Minibinder variants against dephospho-CoA kinase

The target was dephospho-CoA kinase from Eubacteriales Family XIII. Incertae Sedis, the enzyme that catalyses the last step of coenzyme A synthesis. The site was mostly helical, with some strands and loops, and mixed hydrophobic patches with many charged residues.

Target sequence: MKKIGITGGIGSGKTAVTDYLEELGYTVLDADLMSRALTAPGGKGIPYIRKNFGDQFITAEGGMNRSKMRDLVFRDKSKLELLEKGTTRILVENLASEAEKLEREGCEVLFFAVPLLMEMGKLSWYDSIWLVTASEETRIKRVISRDGVDRGDVLRIIKRQMSEDEKKKLASEVITNDGDLTELRDKINELLKKYHLRDYHEDPDVISKKKSNL

Starting minibinder, 64 residues: MPEAFGDYLSLLFRNFAESLEAYNRIRRDGSGSPDERAITKLLLREFERTFLGMDFDAYARRLD

Computed backbone of the complex, before any changes:
Amino acid sequence: MKKIGITGGIGSGKTAVTDYLEELGYTVLDADLMSRALTAPGGKGIPYIRKNFGDQFITAEGGMNRSKMRDLVFRDKSKLELLEKGTTRILVENLASEAEKLEREGCEVLFFAVPLLMEMGKLSWYDSIWLVTASEETRIKRVISRDGVDRGDVLRIIKRQMSEDEKKKLASEVITNDGDLTELRDKINELLKKYHLRDYHEDPDVISKKKSNL
Amino acid sequence: MPEAFGDYLSLLFRNFAESLEAYNRIRRDGSGSPDERAITKLLLREFERTFLGMDFDAYARRLD
């Protein structure tokens, strides 16, 4: 099974790449989405929240009450540590279970979408690392539009991350995302061909599957 | 490699704890440079968006 890491700094548009890969039927394990899923309705972290924090931290929909949890962990560091301990353990167990299942099912390639992938190291585990990047101006405009934050604040966050030039030195492939979605999708298709991966959009009889791969 | 996602989540918690300490200090005594205040707000927002502020629609699509 081929292992491909996907990363990108703030405002690079990494989600546009992962969304297209999933539309093509590839499996993407996304660290942010899997972390959020732990405490969503029906999430694997919900029994831990109920047992360790109580029913008042569970919403009517069955997810973690995020505003109550935020208020608690803002004022009580021991509760933040309790939340971390269980959620990190459950995330690791869930990911291990998913990866084992996918390997048994004959998954050809598994994409790992991880923010700060270069900064955390352990890069040799991946067969390839794809960096999603964009010009600094494009990234700034996207973050302002998404979050409604001041330009100066975005620049401060960019300065805290590893520079794009440093990331490019560590990446196997660079996906520039400054243009429209058609241009981006063409670049992704070229990379899939380079890696001898299927592109089922070239087979008009293939039905795309949009299932979660949790 | 499952530990890499756990390591990422632990990094988010560490950044949140440090940002929370900075936030409480800044509120208590008005200290902190403009840069510290901006970084603290953005890191707290990042943690809230990723972990404490669930996007229910995205979650539902991933579980179905």

All structures and binding effects described here were computed rather than measured. Each step was made on the best design so far, and edits always refer to binder residues.

1. Asp7Leu replaced a helix 1 aspartate that formed a salt bridge with target Lys122. In the prediction, this variant seemed to bind far more strongly than the starting design, and the edit was kept. The leucine lay against Lys122, while binder Lys41, Leu44 and Phe56 picked up contacts elsewhere. Aspartate is short and a poor helix former, so its removal may have mattered more than anything particular to leucine.

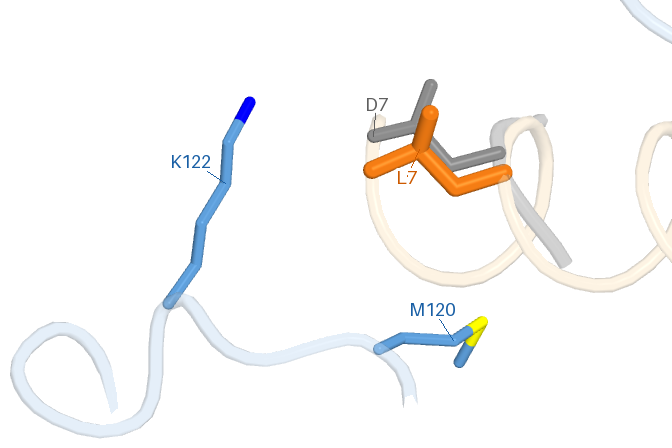
Asp7Leu beside target Met120 and Lys122, with the old side chain gray, the new one orange and target residues blue. Here and below, any dashes link polar atoms that lie close in one sampled model; some don't hold up in repeat predictions, and the text doesn't count them.

2. Leu20Val shortened a helix 1 side chain that rested on target Phe74. The modelled bond with the target was stronger than in the best design so far, so the edit was carried forward. Valine still touched Phe74. A smaller group may have fitted the ring more comfortably, but the contacts did not explain the gain.

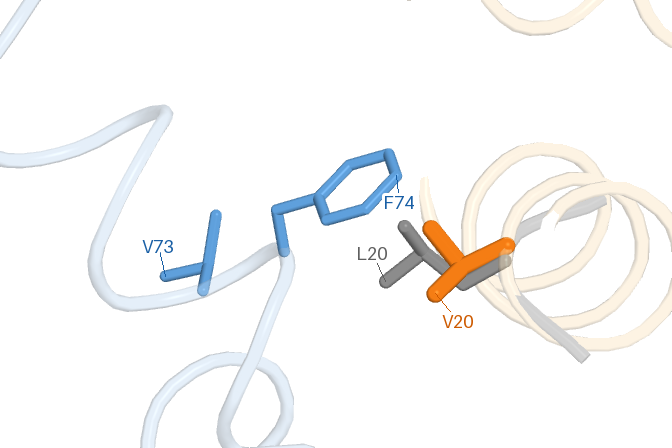
Leu20Val with target Val73 and Phe74.

3. Ala4Asp+Leu42Tyr changed a helix 1 alanine touching target Trp125 and a helix 2 leucine touching target Ile157. Carrying both, the design was predicted to be a stronger binder, and both stayed. The aspartate sat against target Leu117 and Gly121 and hydrogen-bonded to Tyr126 and the Lys122 backbone. The tyrosine kept target Ile157 and also reached Ile10. Either the polar anchoring to a loop or the broader packing could have helped, since neither edit was tried alone.

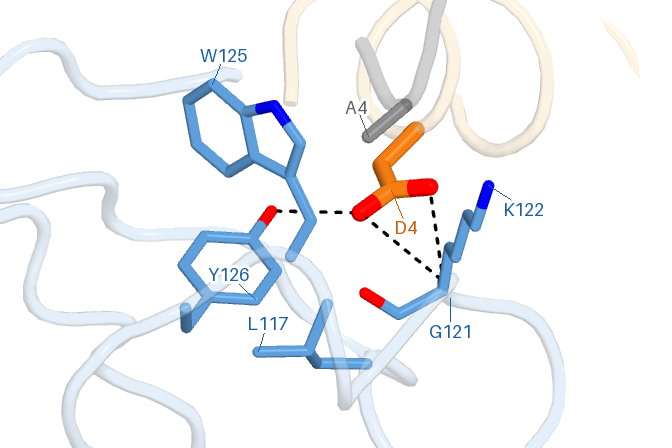
Ala4Asp among target Leu117, Gly121, Lys122, Trp125 and Tyr126.

4. Phe13Leu+Tyr42Glu replaced two rings, the first lying on target Leu80, Leu83 and Glu84, the second on Ile10 and Ile157. The computed association seemed to deteriorate, and the pair was dropped. The leucine no longer reached target Leu83, and the glutamate lost Ile10 and sat near the similarly charged Asp147. Reduced packing and repulsion were both plausible causes.

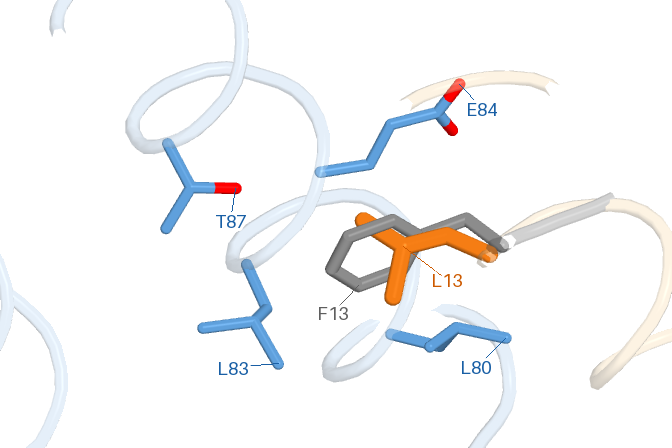
Phe13Leu with target Leu80, Leu83, Glu84 and Thr87.

5. Glu48Phe changed a helix 2 glutamate that leaned on target Arg70. For this variant the predicted strength of binding grew, and the edit was kept. The ring touched both Arg70 and Phe74 of the target, and binder Leu63 also met Phe74. An aromatic face can lie against an arginine or another ring, which probably suited this spot better than a charge that had made no salt bridge.

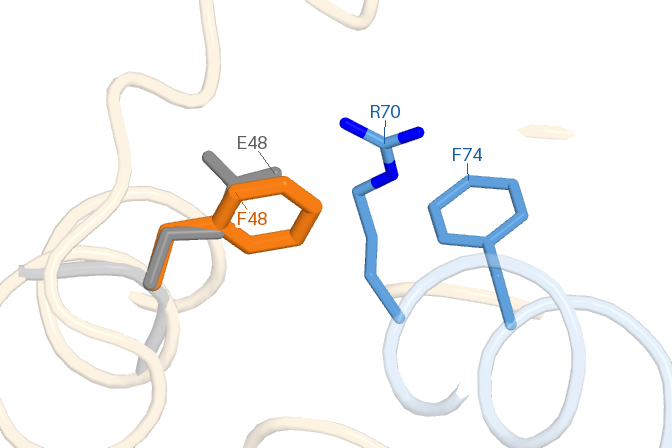
Glu48Phe beside target Arg70 and Phe74.

6. Tyr59Phe removed the hydroxyl from a helix 3 ring resting on target Arg70 and Phe74. The binder was expected to grip the target about the same, so tyrosine stayed. Phenylalanine kept both contacts, although binder Phe48 lost touch with Phe74. The hydroxyl apparently added little.

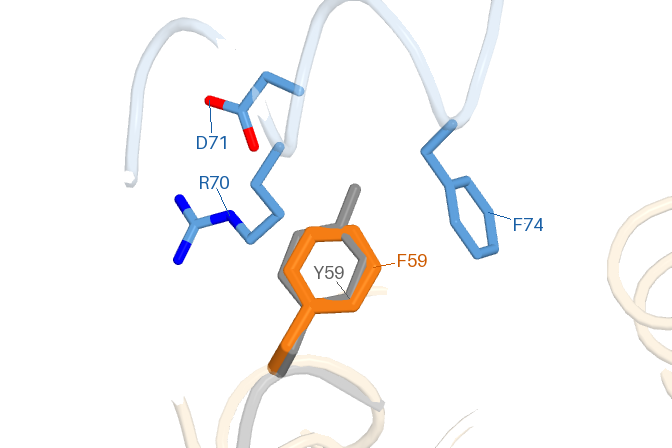
Tyr59Phe with target Arg70, Asp71 and Phe74.

7. Met54Glu altered a loop residue lying against target Arg66, Ser67 and Arg70. The variant seemed, in the model, to bind about as strongly as the best design so far and was not adopted. Glutamate held the same neighbours and added a salt bridge to Arg70. That pairing may only have repaid the cost of taking water away from the charges.

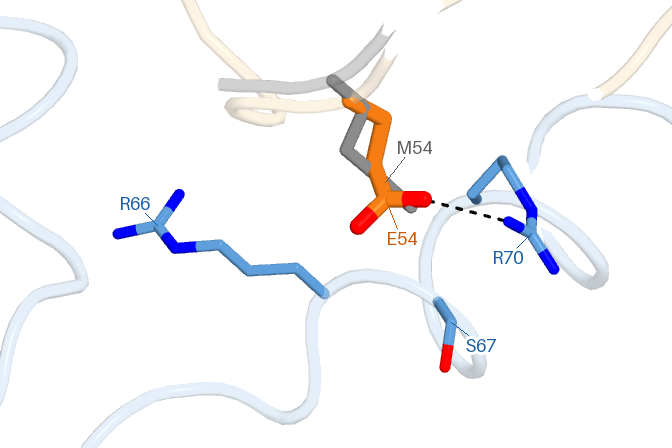
Met54Glu next to target Arg66, Ser67 and Arg70.

8. Arg14Asn+Arg45Tyr replaced a helix 1 arginine salt-bridged to target Glu84 and a helix 2 arginine lying against target Asp147. The predicted bond with the target was weaker, and both arginines were retained. The asparagine only grazed Glu84, and the tyrosine only brushed target Val149. Binder Glu46 also lost its salt bridge to target Arg146. Long positive side chains probably suited these acidic neighbours, though this step could not separate the two edits.

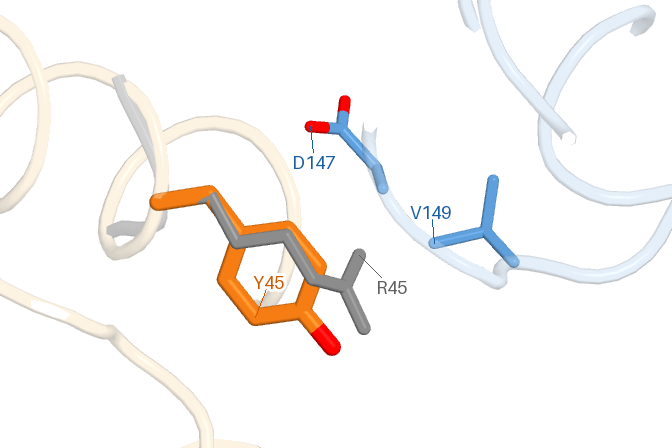
Arg45Tyr near target Asp147 and Val149.

9. Leu7Glu put an acid where the leucine, by then, rested on target Met120. Carrying it, the design was predicted to be no different a binder, and leucine remained. Glutamate formed a salt bridge with target Lys122, as the original aspartate had. Negative charge was therefore probably not the aspartate's drawback. Glutamate is longer and favors a helix more, although other edits had also accumulated since step 1.

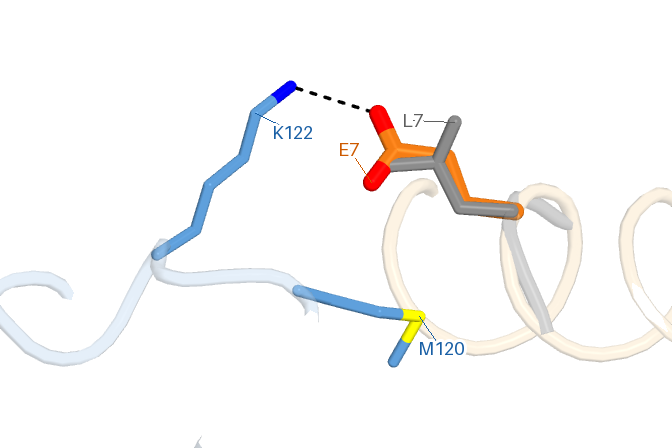
Leu7Glu with target Met120 and Lys122.

10. Leu52Glu changed a helix 2 residue whose side chain lay on target Arg70 and which made a backbone hydrogen bond with Arg66. The modelled association seemed to deteriorate sharply, and the edit was discarded. Glutamate gave up both contacts for a salt bridge with target Arg36, and contacts at the binder's N-terminus shifted too. The new charge may have drawn this segment out of its seat.

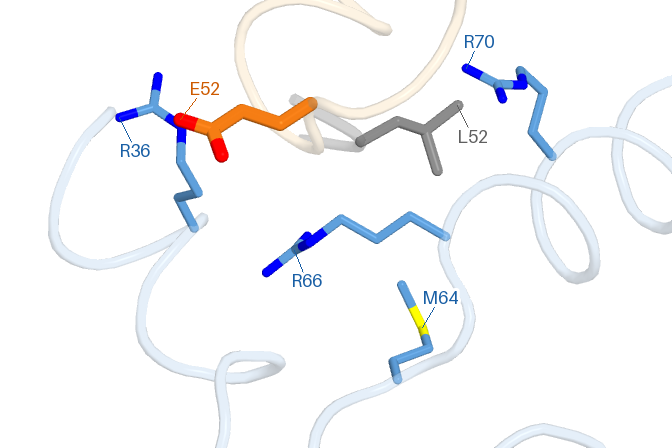
Leu52Glu among target Arg36, Met64, Arg66 and Arg70.

11. Tyr59Val put a small branched side chain in place of the ring on target Arg70 and Phe74. The computed strength of binding shrank, so tyrosine was retained. Valine made no lasting contact with the target, and binder Leu63 came away from Phe74. Together with step 6, this suggested that the position needed the reach of a ring.

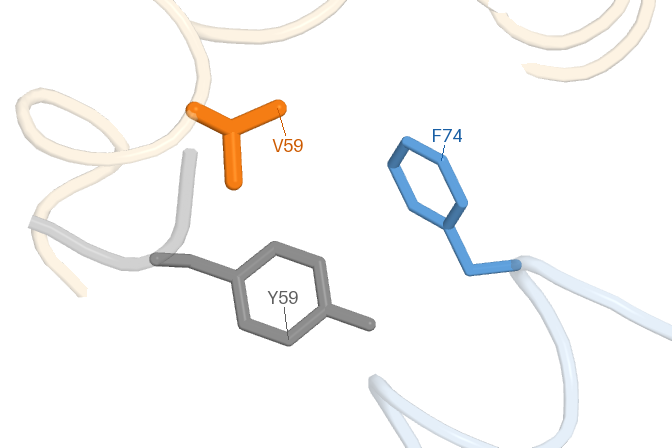
Tyr59Val near target Phe74, with the old binder laid onto the new pose.

12. Phe5His+Leu52Tyr replaced a helix 1 phenylalanine nestled among target Leu29, Asp30, Ala31, Met34, Leu91, Leu95, Phe112 and Val114, along with the leucine at target Arg66 and Arg70. The binder was predicted to grip the target far worse, and neither edit was kept. Histidine hydrogen-bonded to the Leu29 backbone but lost Asp30, Met34 and Leu91. Tyrosine spread over target Met64, Arg66, Met69 and Arg70 without the backbone hydrogen bond. A polar ring in a greasy pocket, the missing bond, or both could have been responsible.

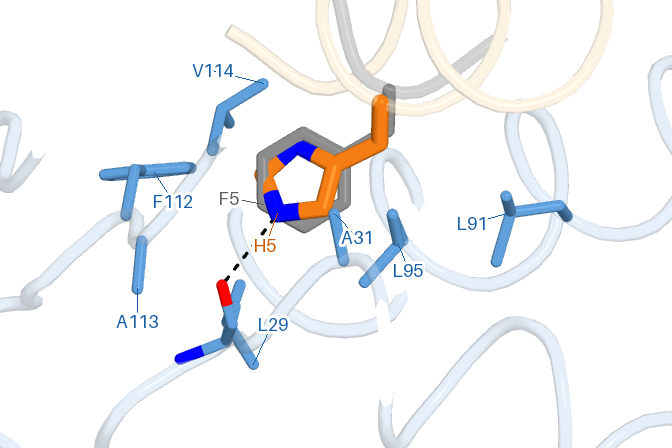
Phe5His among target Leu29, Ala31, Leu91, Leu95, Phe112 and Val114.

13. Arg45Gly removed the side chain that lay against target Asp147. By the prediction, the variant seemed to bind less strongly than the best design so far, and arginine stayed. Glycine had no stable contact, binder Glu46 lost its salt bridge to target Arg146, and binder Arg49 lost its own to Asp147. The Glu46 bridge had also gone in step 8, so Arg45 probably supported this charged network. Glycine may have loosened the helix as well.

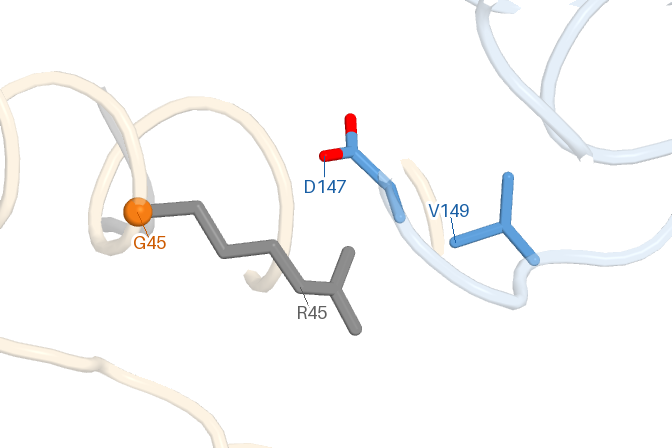
Arg45Gly with target Asp147 and Val149.

14. Leu7Lys+Phe51Tyr changed the leucine on target Met120 and a helix 2 phenylalanine that touched target Leu83 and Thr87 and made a backbone hydrogen bond with Arg66. The modelled bond with the target was about as strong as before, and the pair was not taken up. Lysine still lay on Met120, while tyrosine kept the old contacts and added a hydrogen bond to Thr87. Preserved packing probably explained the tie, though opposing effects could have cancelled.

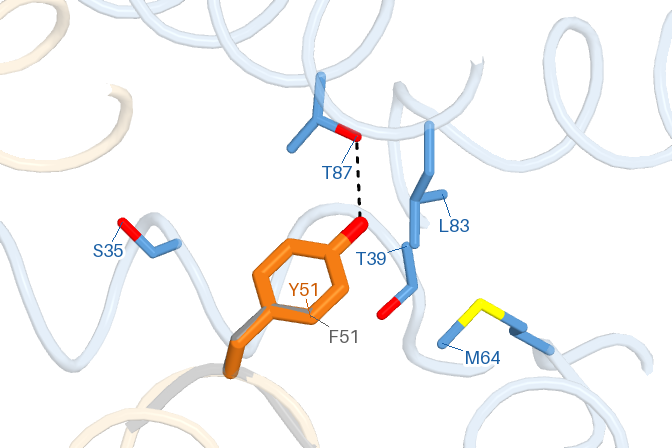
Phe51Tyr among target Ser35, Thr39, Met64, Leu83 and Thr87.

15. Asp35Glu lengthened a helix 2 acid that sat against target Arg156 in a salt bridge. Carrying it, the design was expected to bind much the same, and aspartate remained. Glutamate only skimmed Arg156, which suggested that the bridge contributed little.

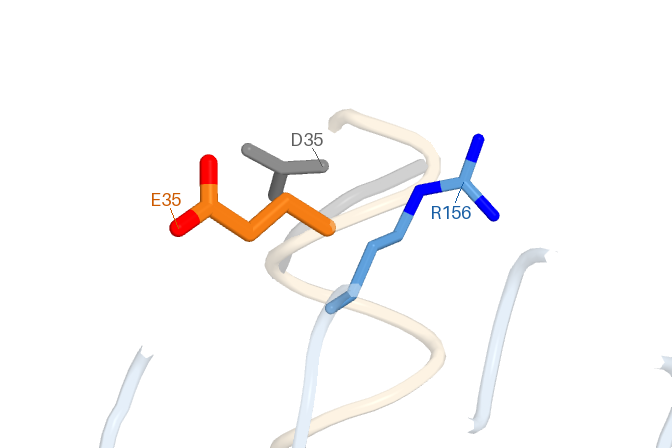
Asp35Glu beside target Arg156.

The best design overall came from step 5 and carried Ala4Asp+Asp7Leu+Leu20Val+Leu42Tyr+Glu48Phe. It was predicted to bind far better than the start, with a confidently modelled interface.

Final sequence: MPEDFGLYLSLLFRNFAESVEAYNRIRRDGSGSPDERAITKYLLREFFRTFLGMDFDAYARRLD

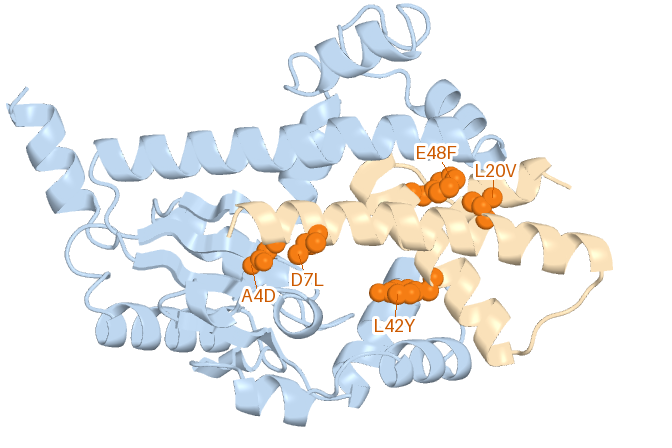
The whole final complex, with the target pale blue, the binder pale orange and the side chains that differ from the start as orange spheres.

The predictions favored a binder that covered the target's hydrophobic patches. On helix 1, Phe5 filled the pocket around target Leu91 and Phe112, and Phe13 covered target Leu80 and Leu83, though each was only ever replaced alongside another edit. Around target Arg70 and Phe74, the preferred binder residues were valine over leucine at 20, phenylalanine over glutamate at 48, leucine at 52 and an aromatic ring at 59. Binder Asp4 and Tyr42 were favored as a pair, and arginine was preferred at 45, beside target Asp147. Position 7 accepted leucine, glutamate or, in a paired edit, lysine, all of which suit a helix.

The predictions argued against aspartate at binder position 7, glutamate at 52, glycine at 45 and valine at 59. Paired edits also cast doubt on histidine at 5 and an acid at 42. New salt bridges did not by themselves improve predicted binding, and the designs that fared best kept their packing and backbone hydrogen bonds in place.